Interviewer: The chemical problem is how to cover a helical surface where leucines, isoleucines and tyrosines lie among acidic and polar side chains. It belongs to an aconitase B HEAT-like domain-containing protein from Gammaproteobacteria, and the binder is a 94-residue miniprotein.

The target sequence, possibly just one domain of the protein, is: MKTAYLTHIEQRAKDNLPPLVLNAQQTKSVVENLINGNDDDFYLDLLTHRIPWVDEAAYVKASFLTSVAKGEQTCNAISQEQATFLLGTMMGGYNITPLIELLDIDTTAQIACDALSKTLLIYEAYQSIVENQPITPSPSR

The starting binder is: MSKIFFSFIIFVLKNFLPFLKKYQEMKEDGDDDEEFLEAFKDFEDFIEQAVDVLMKKAEKEPGGKELIDGIENYKKKGTVDSLEDFLEALEKFA

The two are predicted to dock like this:
Amino acid sequence: MKTAYLTHIEQRAKDNLPPLVLNAQQTKSVVENLINGNDDDFYLDLLTHRIPWVDEAAYVKASFLTSVAKGEQTCNAISQEQATFLLGTMMGGYNITPLIELLDIDTTAQIACDALSKTLLIYEAYQSIVENQPITPSPSR
Amino acid sequence: MSKIFFSFIIFVLKNFLPFLKKYQEMKEDGDDDEEFLEAFKDFEDFIEQAVDVLMKKAEKEPGGKELIDGIENYKKKGTVDSLEDFLEALEKFA
């Protein structure tokens, strides 16, 4: 996968285009390589920056990060805390149930809470429309 | 279940109460506020996910029967009163 992707970047650059986002099968290959400890920096960069927010690829990313965050899957490149943080950076909604579940795990609870609190600020902005009140910071505990 | 988990769920439900109150008033009056309805739907989807996680955990706990009953009643009725009853059961359980 790495060689093919580097070739893809070069071909896109000839046309002044950014690389395409990964599809679901490519995302599964990234996950497999991270599990096996292959080229960790390269595949972590792809997982972090090149997965779309929607579709099956986003679901594959969220599912993998959830398994690492819960301690169900070991990955040298990604700690439980880092997996929880990366889940929190996702925008498409596949991370919500996993983050709520991670509130009940001591090592991930605060990171999950911080991530969910940022999501709730959007809803709290709409709260001011409902009640004409200032937005209150998210609770912690 | 941890204190952080319970505190978060309670906080979110309390913040959802005024949205549900306004939604019910708008339904009765026939109001059409697209901005509010869009925000309500997004918040309701979040609430559903939080409640589903809570339900699964409560099913595994001894003494969770009253909480589960409150959750099921809220899911069935979807009213402000049913949410307030659910919150009371949750605060007592936690």

Designer: Every structure and binding effect here comes from computation, not laboratory measurement. The binder meets the target mainly through its first two helices. Each variant is compared with the working design, the best one so far.

Interviewer: Does D45N improve predicted binding?

Designer: No, it is roughly neutral, so the starting design stays. Neither Asp45 nor Asn45, on the binder's second helix, makes steady contact with the target, so the lost charge has no evident partner there.

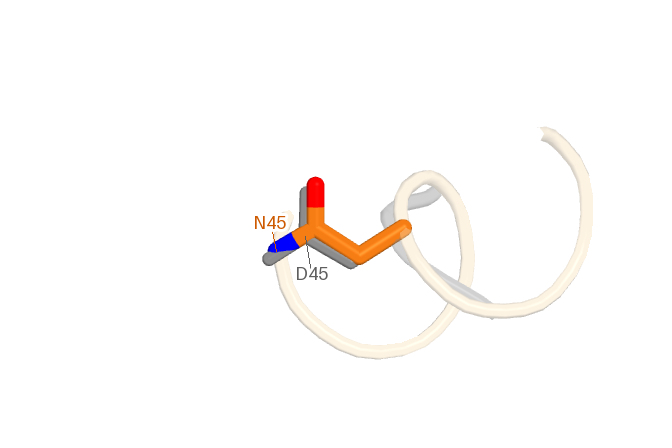
D45N, with no target residue near enough to draw; close-ups show the old side chain in gray, the new one in orange and target residues in blue. These views use one predicted model apiece and draw its polar contacts as dashes; the description keeps to bonds found in a majority of the models.

Interviewer: Is predicted binding worse or better with F11R?

Designer: Better, and this becomes the working design. Phe11, on the first helix, has no steady target contact. Arg11 lies against the target's Leu120, hydrogen-bonds to Ser117 and forms a salt bridge with Glu124. Arginine probably suits this mixed patch because its stem is hydrocarbon and its tip is positive.

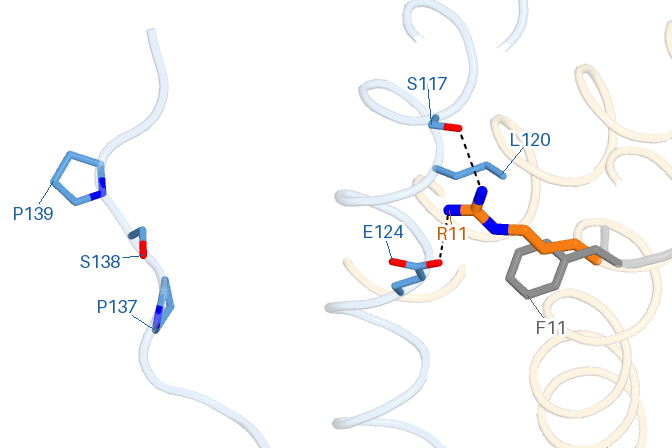
F11R with target residues Ser117, Leu120 and Glu124.

Interviewer: If we swap in F5M, does the modelled binder hold on any differently?

Designer: Not really, and Phe5 stays. It rests on the target's Leu103 from early in the first helix. Met5 keeps that contact and also reaches Asp104, so a flexible hydrophobic chain seems to serve as well as the ring.

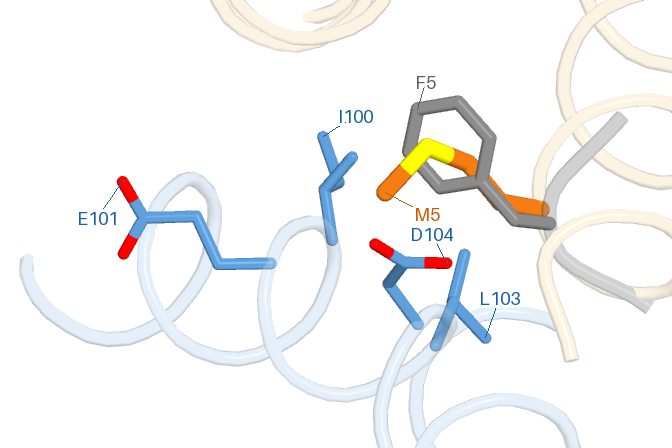
F5M with target residues Leu103 and Asp104.

Interviewer: Does F8T improve predicted binding?

Designer: No, it makes it worse and is dropped. Phe8, on the first helix, spans the target's Leu103 and Leu116, whereas Thr8 reaches only Leu103. The shorter, more polar side chain probably leaves hydrophobic surface poorly covered.

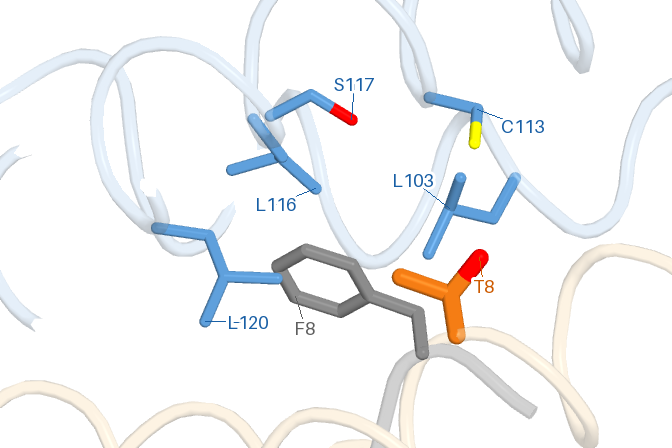
F8T with target residues Leu103, Leu116 and Leu120.

Interviewer: Is predicted binding worse or better with A50R?

Designer: Far worse, so Ala50 remains. On the second helix, it just grazes the target's Ile100. The arginine variant has no reliably predicted placement on the target, so its contacts are unknown. My inference is that a long, charged side chain cannot fit against this hydrophobic surface.

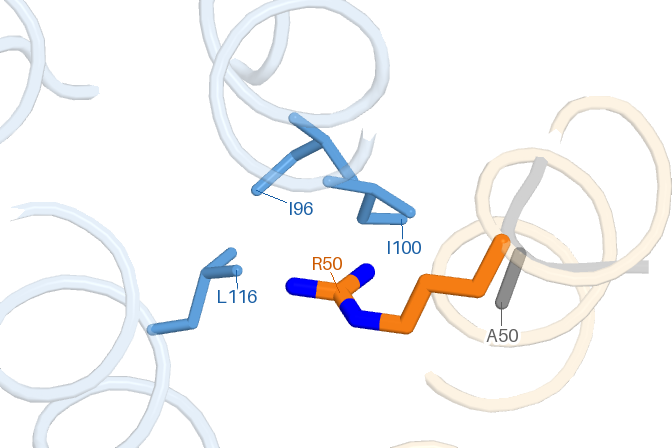
A50R laid onto the earlier design's pose, with target residues Ile96, Ile100 and Leu116.

Interviewer: With V53E, does the modelled hold change?

Designer: Yes, it weakens greatly, and we keep Val53. This second-helix residue sits against the target's Ile100 and Glu101. Glu53 touches both but brings its negative charge close to that of Glu101. Repulsion may contribute, as may losing valine's compact, nonpolar shape.

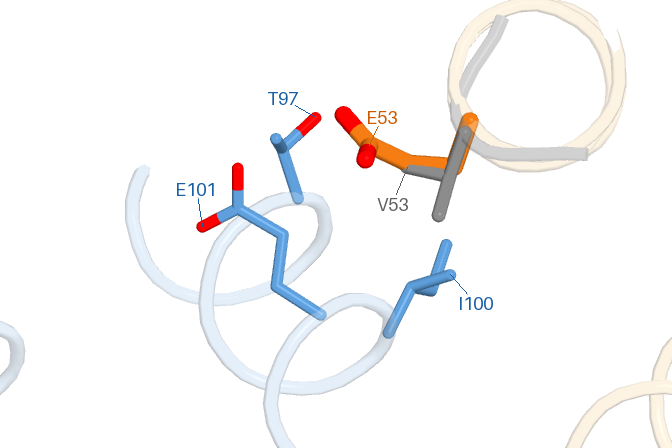
V53E with target residues Thr97, Ile100 and Glu101.

Interviewer: Does V53N improve predicted binding?

Designer: No, it is also far worse and is discarded. Asn53 keeps valine's contact with the target's Ile100 but loses Glu101. Asparagine is uncharged, so repulsion cannot be the whole story at this position. A polar group may simply be a poor neighbour for the isoleucine.

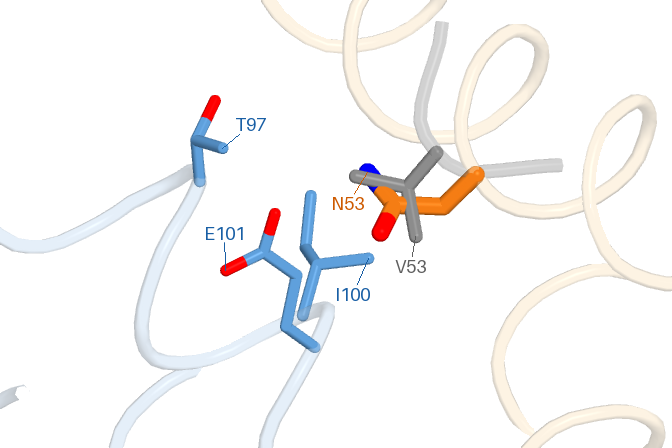
V53N with target residues Thr97, Ile100 and Glu101.

Interviewer: Is predicted binding worse or better with F36H?

Designer: Worse, so Phe36 stays. From the second helix it leans on the target's Val130. His36 does too, and adds a hydrogen bond to Gln133, so the contacts alone do not explain the decline. Perhaps the more polar ring covers valine less well, while an exposed hydrogen bond gains little over bonding to water.

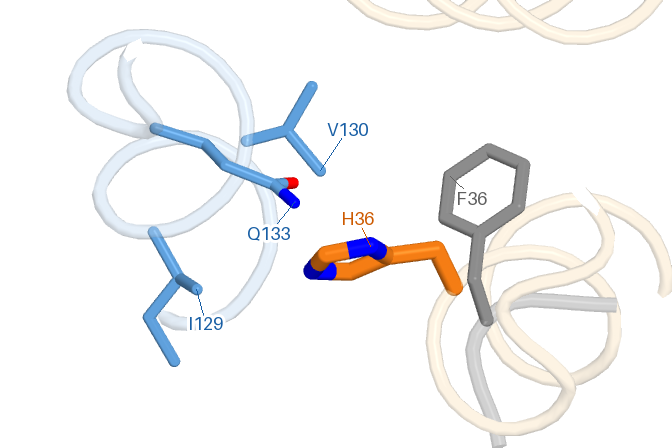
F36H with target residues Ile129, Val130 and Gln133.

Interviewer: If we swap in V53F, does the modelled binder hold on any differently?

Designer: Yes, it loses much of its hold, and Val53 stays. Phe53 still meets the target's Ile100 and Glu101 and extends to Asp104, but the ring may be too bulky for the space. Taken together, the replacements here suggest a need for something both small and nonpolar.

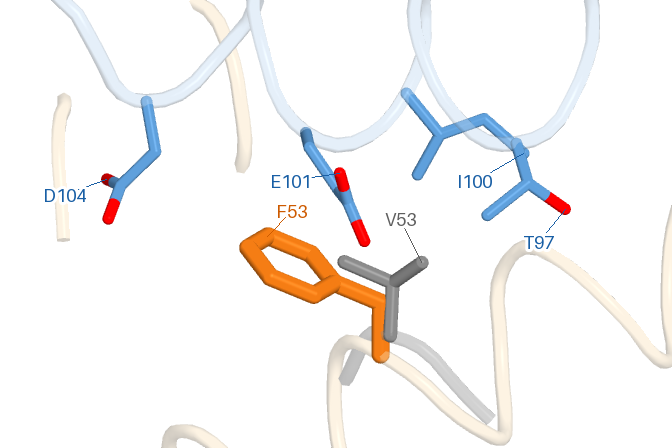
V53F with target residues Ile100, Glu101 and Asp104.

Interviewer: Does R11K improve predicted binding?

Designer: No, it is about even, and Arg11 remains. Lys11 lies on the target's Leu120 but lacks arginine's hydrogen bond to Ser117 and salt bridge with Glu124. Those particular bonds therefore look dispensable. A long, positive side chain in this acidic neighbourhood may be enough.

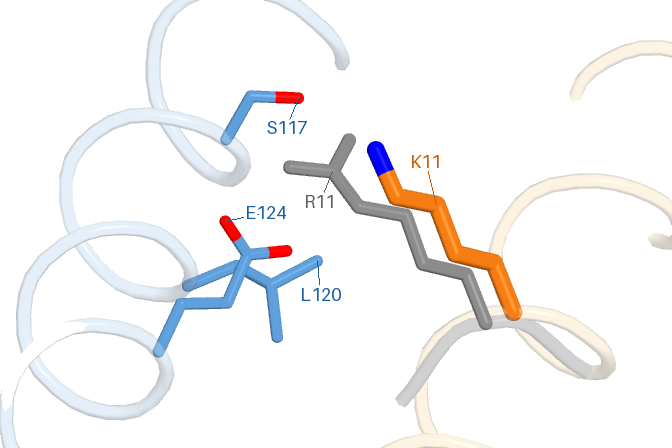
R11K with target residues Ser117, Leu120 and Glu124.

Interviewer: Is predicted binding worse or better with R11M?

Designer: Worse, so it is not kept. Met11 loses the polar links to the target's Ser117 and Glu124 and only brushes Leu120. Arginine and lysine fare alike, while methionine and phenylalanine trail arginine. That points to positive charge, though the closer fit against Leu120 could matter too.

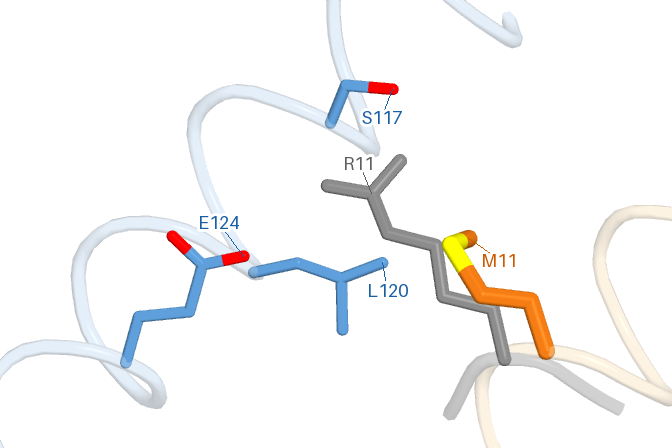
R11M with target residues Ser117, Leu120 and Glu124.

Interviewer: With P18L, does the modelled hold change?

Designer: Not really, and Pro18 stays. In the first helix, it touches the target's Gln127 and Glu131, while Leu18 touches only Gln127. Leucine usually suits a helix better, but these polar neighbours probably offer it little to bury.

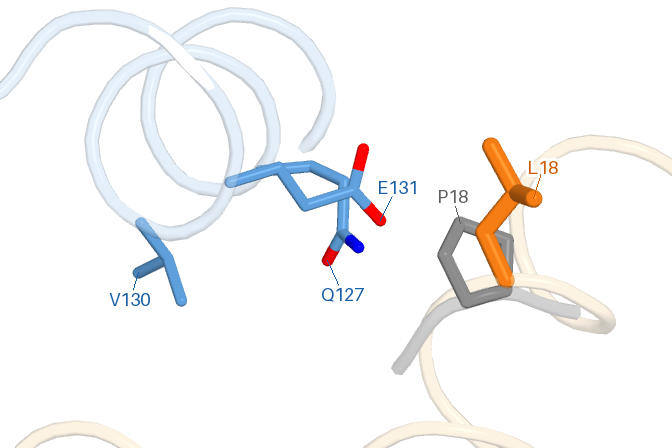
P18L with target residues Gln127, Val130 and Glu131.

Interviewer: Does E35F improve predicted binding?

Designer: No, it is roughly neutral, so we keep Glu35. This second-helix residue makes only glancing contact with the target's Tyr126, and Phe35 settles against it more fully. Aromatic rings often pair well, but this spot may be too peripheral to matter.

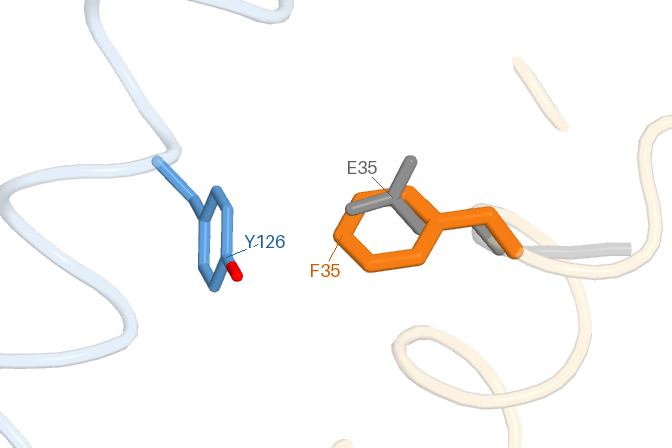
E35F with target residue Tyr126.

Interviewer: Is predicted binding worse or better with F5L?

Designer: Neither, and the working design is unchanged. Like methionine, Leu5 preserves phenylalanine's contact with the target's Leu103 and adds Asp104. The position appears to accept sizeable hydrophobic side chains, aromatic or not.

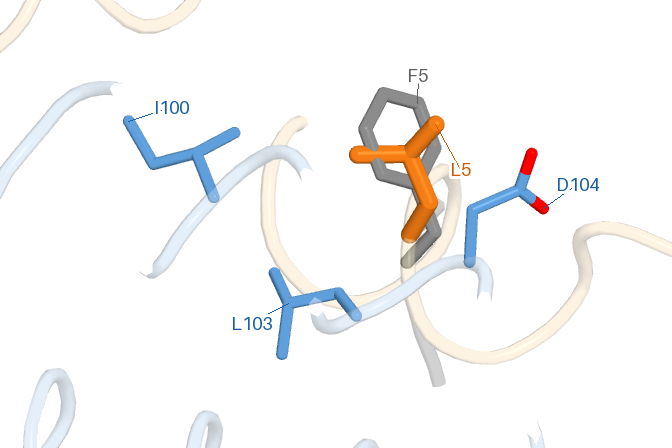
F5L with target residues Ile100, Leu103 and Asp104.

Interviewer: If we swap in F46R, does the modelled binder hold on any differently?

Designer: Yes, far more weakly, so Phe46 stays. From the second helix, its ring nestles among the target's Ile96, Leu116, Thr119 and Tyr123. Arg46 keeps Ile96 and touches Leu120 but loses the rest. It probably fills this hydrophobic patch poorly and buries a charge with no acidic partner.

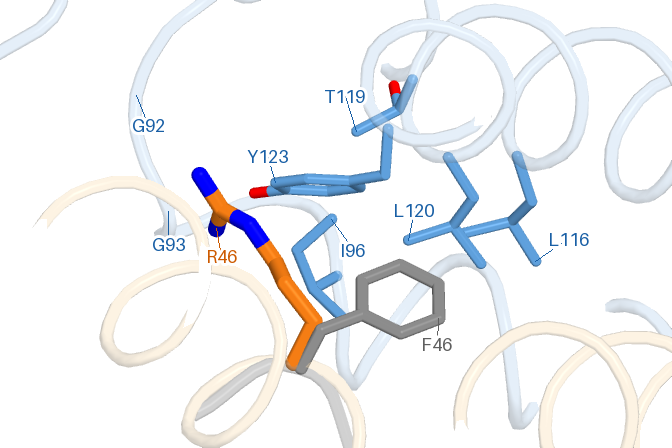
F46R with target residues Ile96, Leu116, Thr119, Leu120 and Tyr123.

Interviewer: Does F43Y improve predicted binding?

Designer: No, it comes out about the same and is not carried forward. Phe43, on the second helix, meets the target's Leu120 and Tyr123, and Tyr43 retains only Tyr123. The added hydroxyl seems tolerated but finds no hydrogen-bond partner on the target.

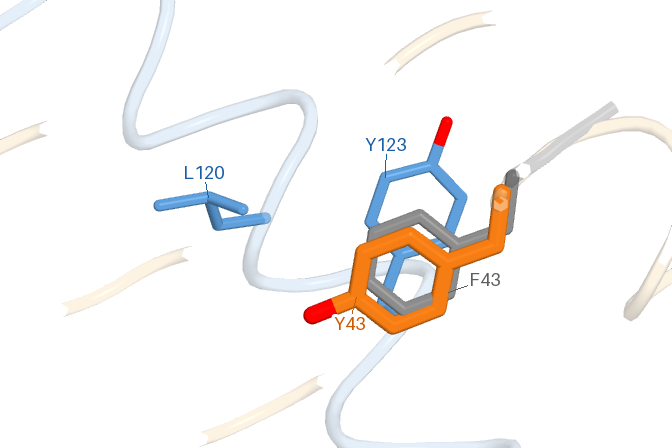
F43Y with target residues Leu120 and Tyr123.

Interviewer: Is predicted binding worse or better with V12A?

Designer: Better, and it joins F11R in the working design. Both Val12 and Ala12 touch the target's Leu120 from the first helix, so the contacts give no clear reason. The binder's Ser2 rearranges its hydrogen bonds, but it does the same in P18L without benefit. Alanine may ease crowding or favor the helix.

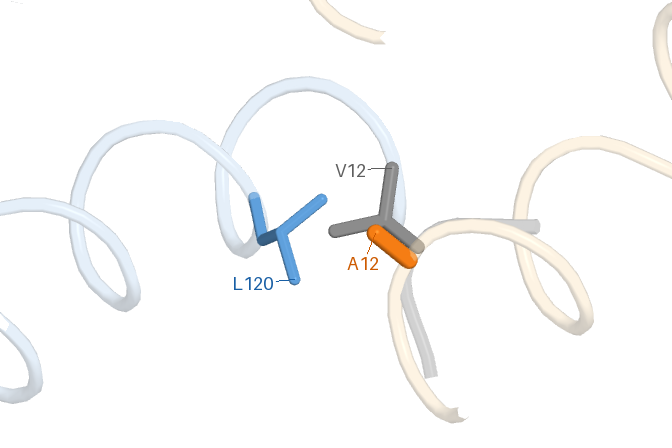
V12A with target residue Leu120.

Interviewer: With D31E, does the modelled hold change?

Designer: No, it is much as before, and Asp31 stays. It lies in the loop between the first two helices, where neither it nor Glu31 steadily touches the target. The replacement keeps the charge and only lengthens the side chain.

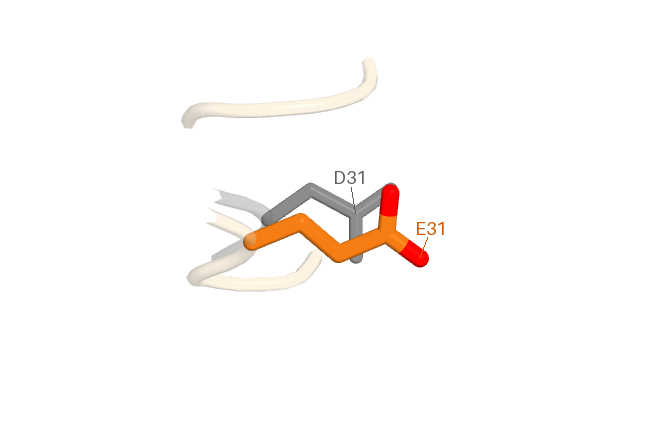
D31E, with no target residue near enough to draw.

Interviewer: Does A50G improve predicted binding?

Designer: No, it is roughly neutral, so Ala50 remains. In the current working design it rests on the target's Ile100, which Gly50 only skims, and the binder's Phe46 loses touch with Leu120 in this variant. Set beside the arginine result, this suggests that being small matters more here than the methyl group does.

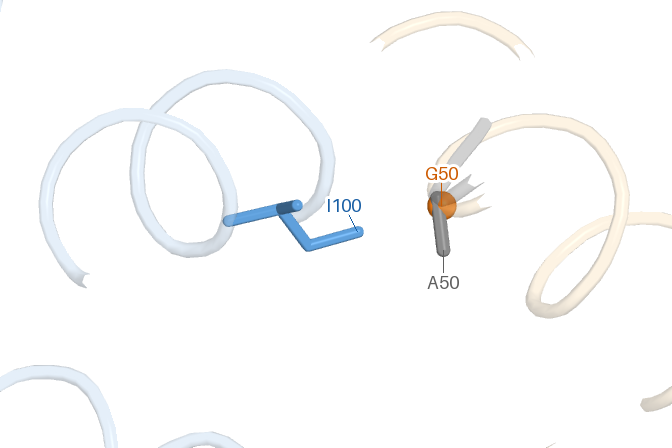
A50G with target residue Ile100.

Interviewer: Which design is best overall?

Designer: The one carrying F11R+V12A. Its predicted binding is far better than that of the starting design, and its interface is modelled with confidence.

Its sequence is: MSKIFFSFIIRALKNFLPFLKKYQEMKEDGDDDEEFLEAFKDFEDFIEQAVDVLMKKAEKEPGGKELIDGIENYKKKGTVDSLEDFLEALEKFA

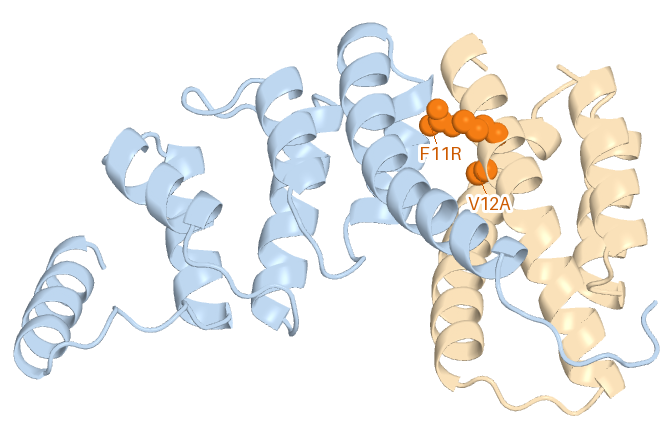
The final complex, with the target in pale blue, the binder in pale orange and the side chains changed by F11R+V12A as orange spheres.

Interviewer: What does this target want from a binder?

Designer: The predictions favor a closely fitted hydrophobic centre. The binder's Phe46 covers the target's Ile96, Leu116, Thr119, Leu120 and Tyr123, and its Phe8 covers Leu103, Leu116 and Leu120. Both seem to need large nonpolar side chains, and position 36 prefers phenylalanine to histidine against the target's Val130. Binder position 5 accepts phenylalanine, methionine or leucine, and position 43 accepts phenylalanine or tyrosine.

Elsewhere they favor small residues: valine at binder position 53 and alanine or glycine at 50, both facing the target's Ile100, and alanine at 12, facing Leu120.

At position 11 they favor arginine or lysine. In the final model, Arg11 keeps its contacts with the target's Ser117 and Leu120 but shows no salt bridge, and the binder's Asn15 hydrogen-bonds to Glu124. The binder's Ser2, Gln49 and Lys57 also make polar links, to the target's Leu103 backbone, Thr97 and Asp104 respectively, though no variant tests them.

The predictions argue against arginine at binder positions 46 and 50, charge, polarity or bulk at 53, a short polar residue at 8, and giving up the positive charge at 11. They also give no reason to prize an added contact unless the side chain's size and polarity suit its surroundings.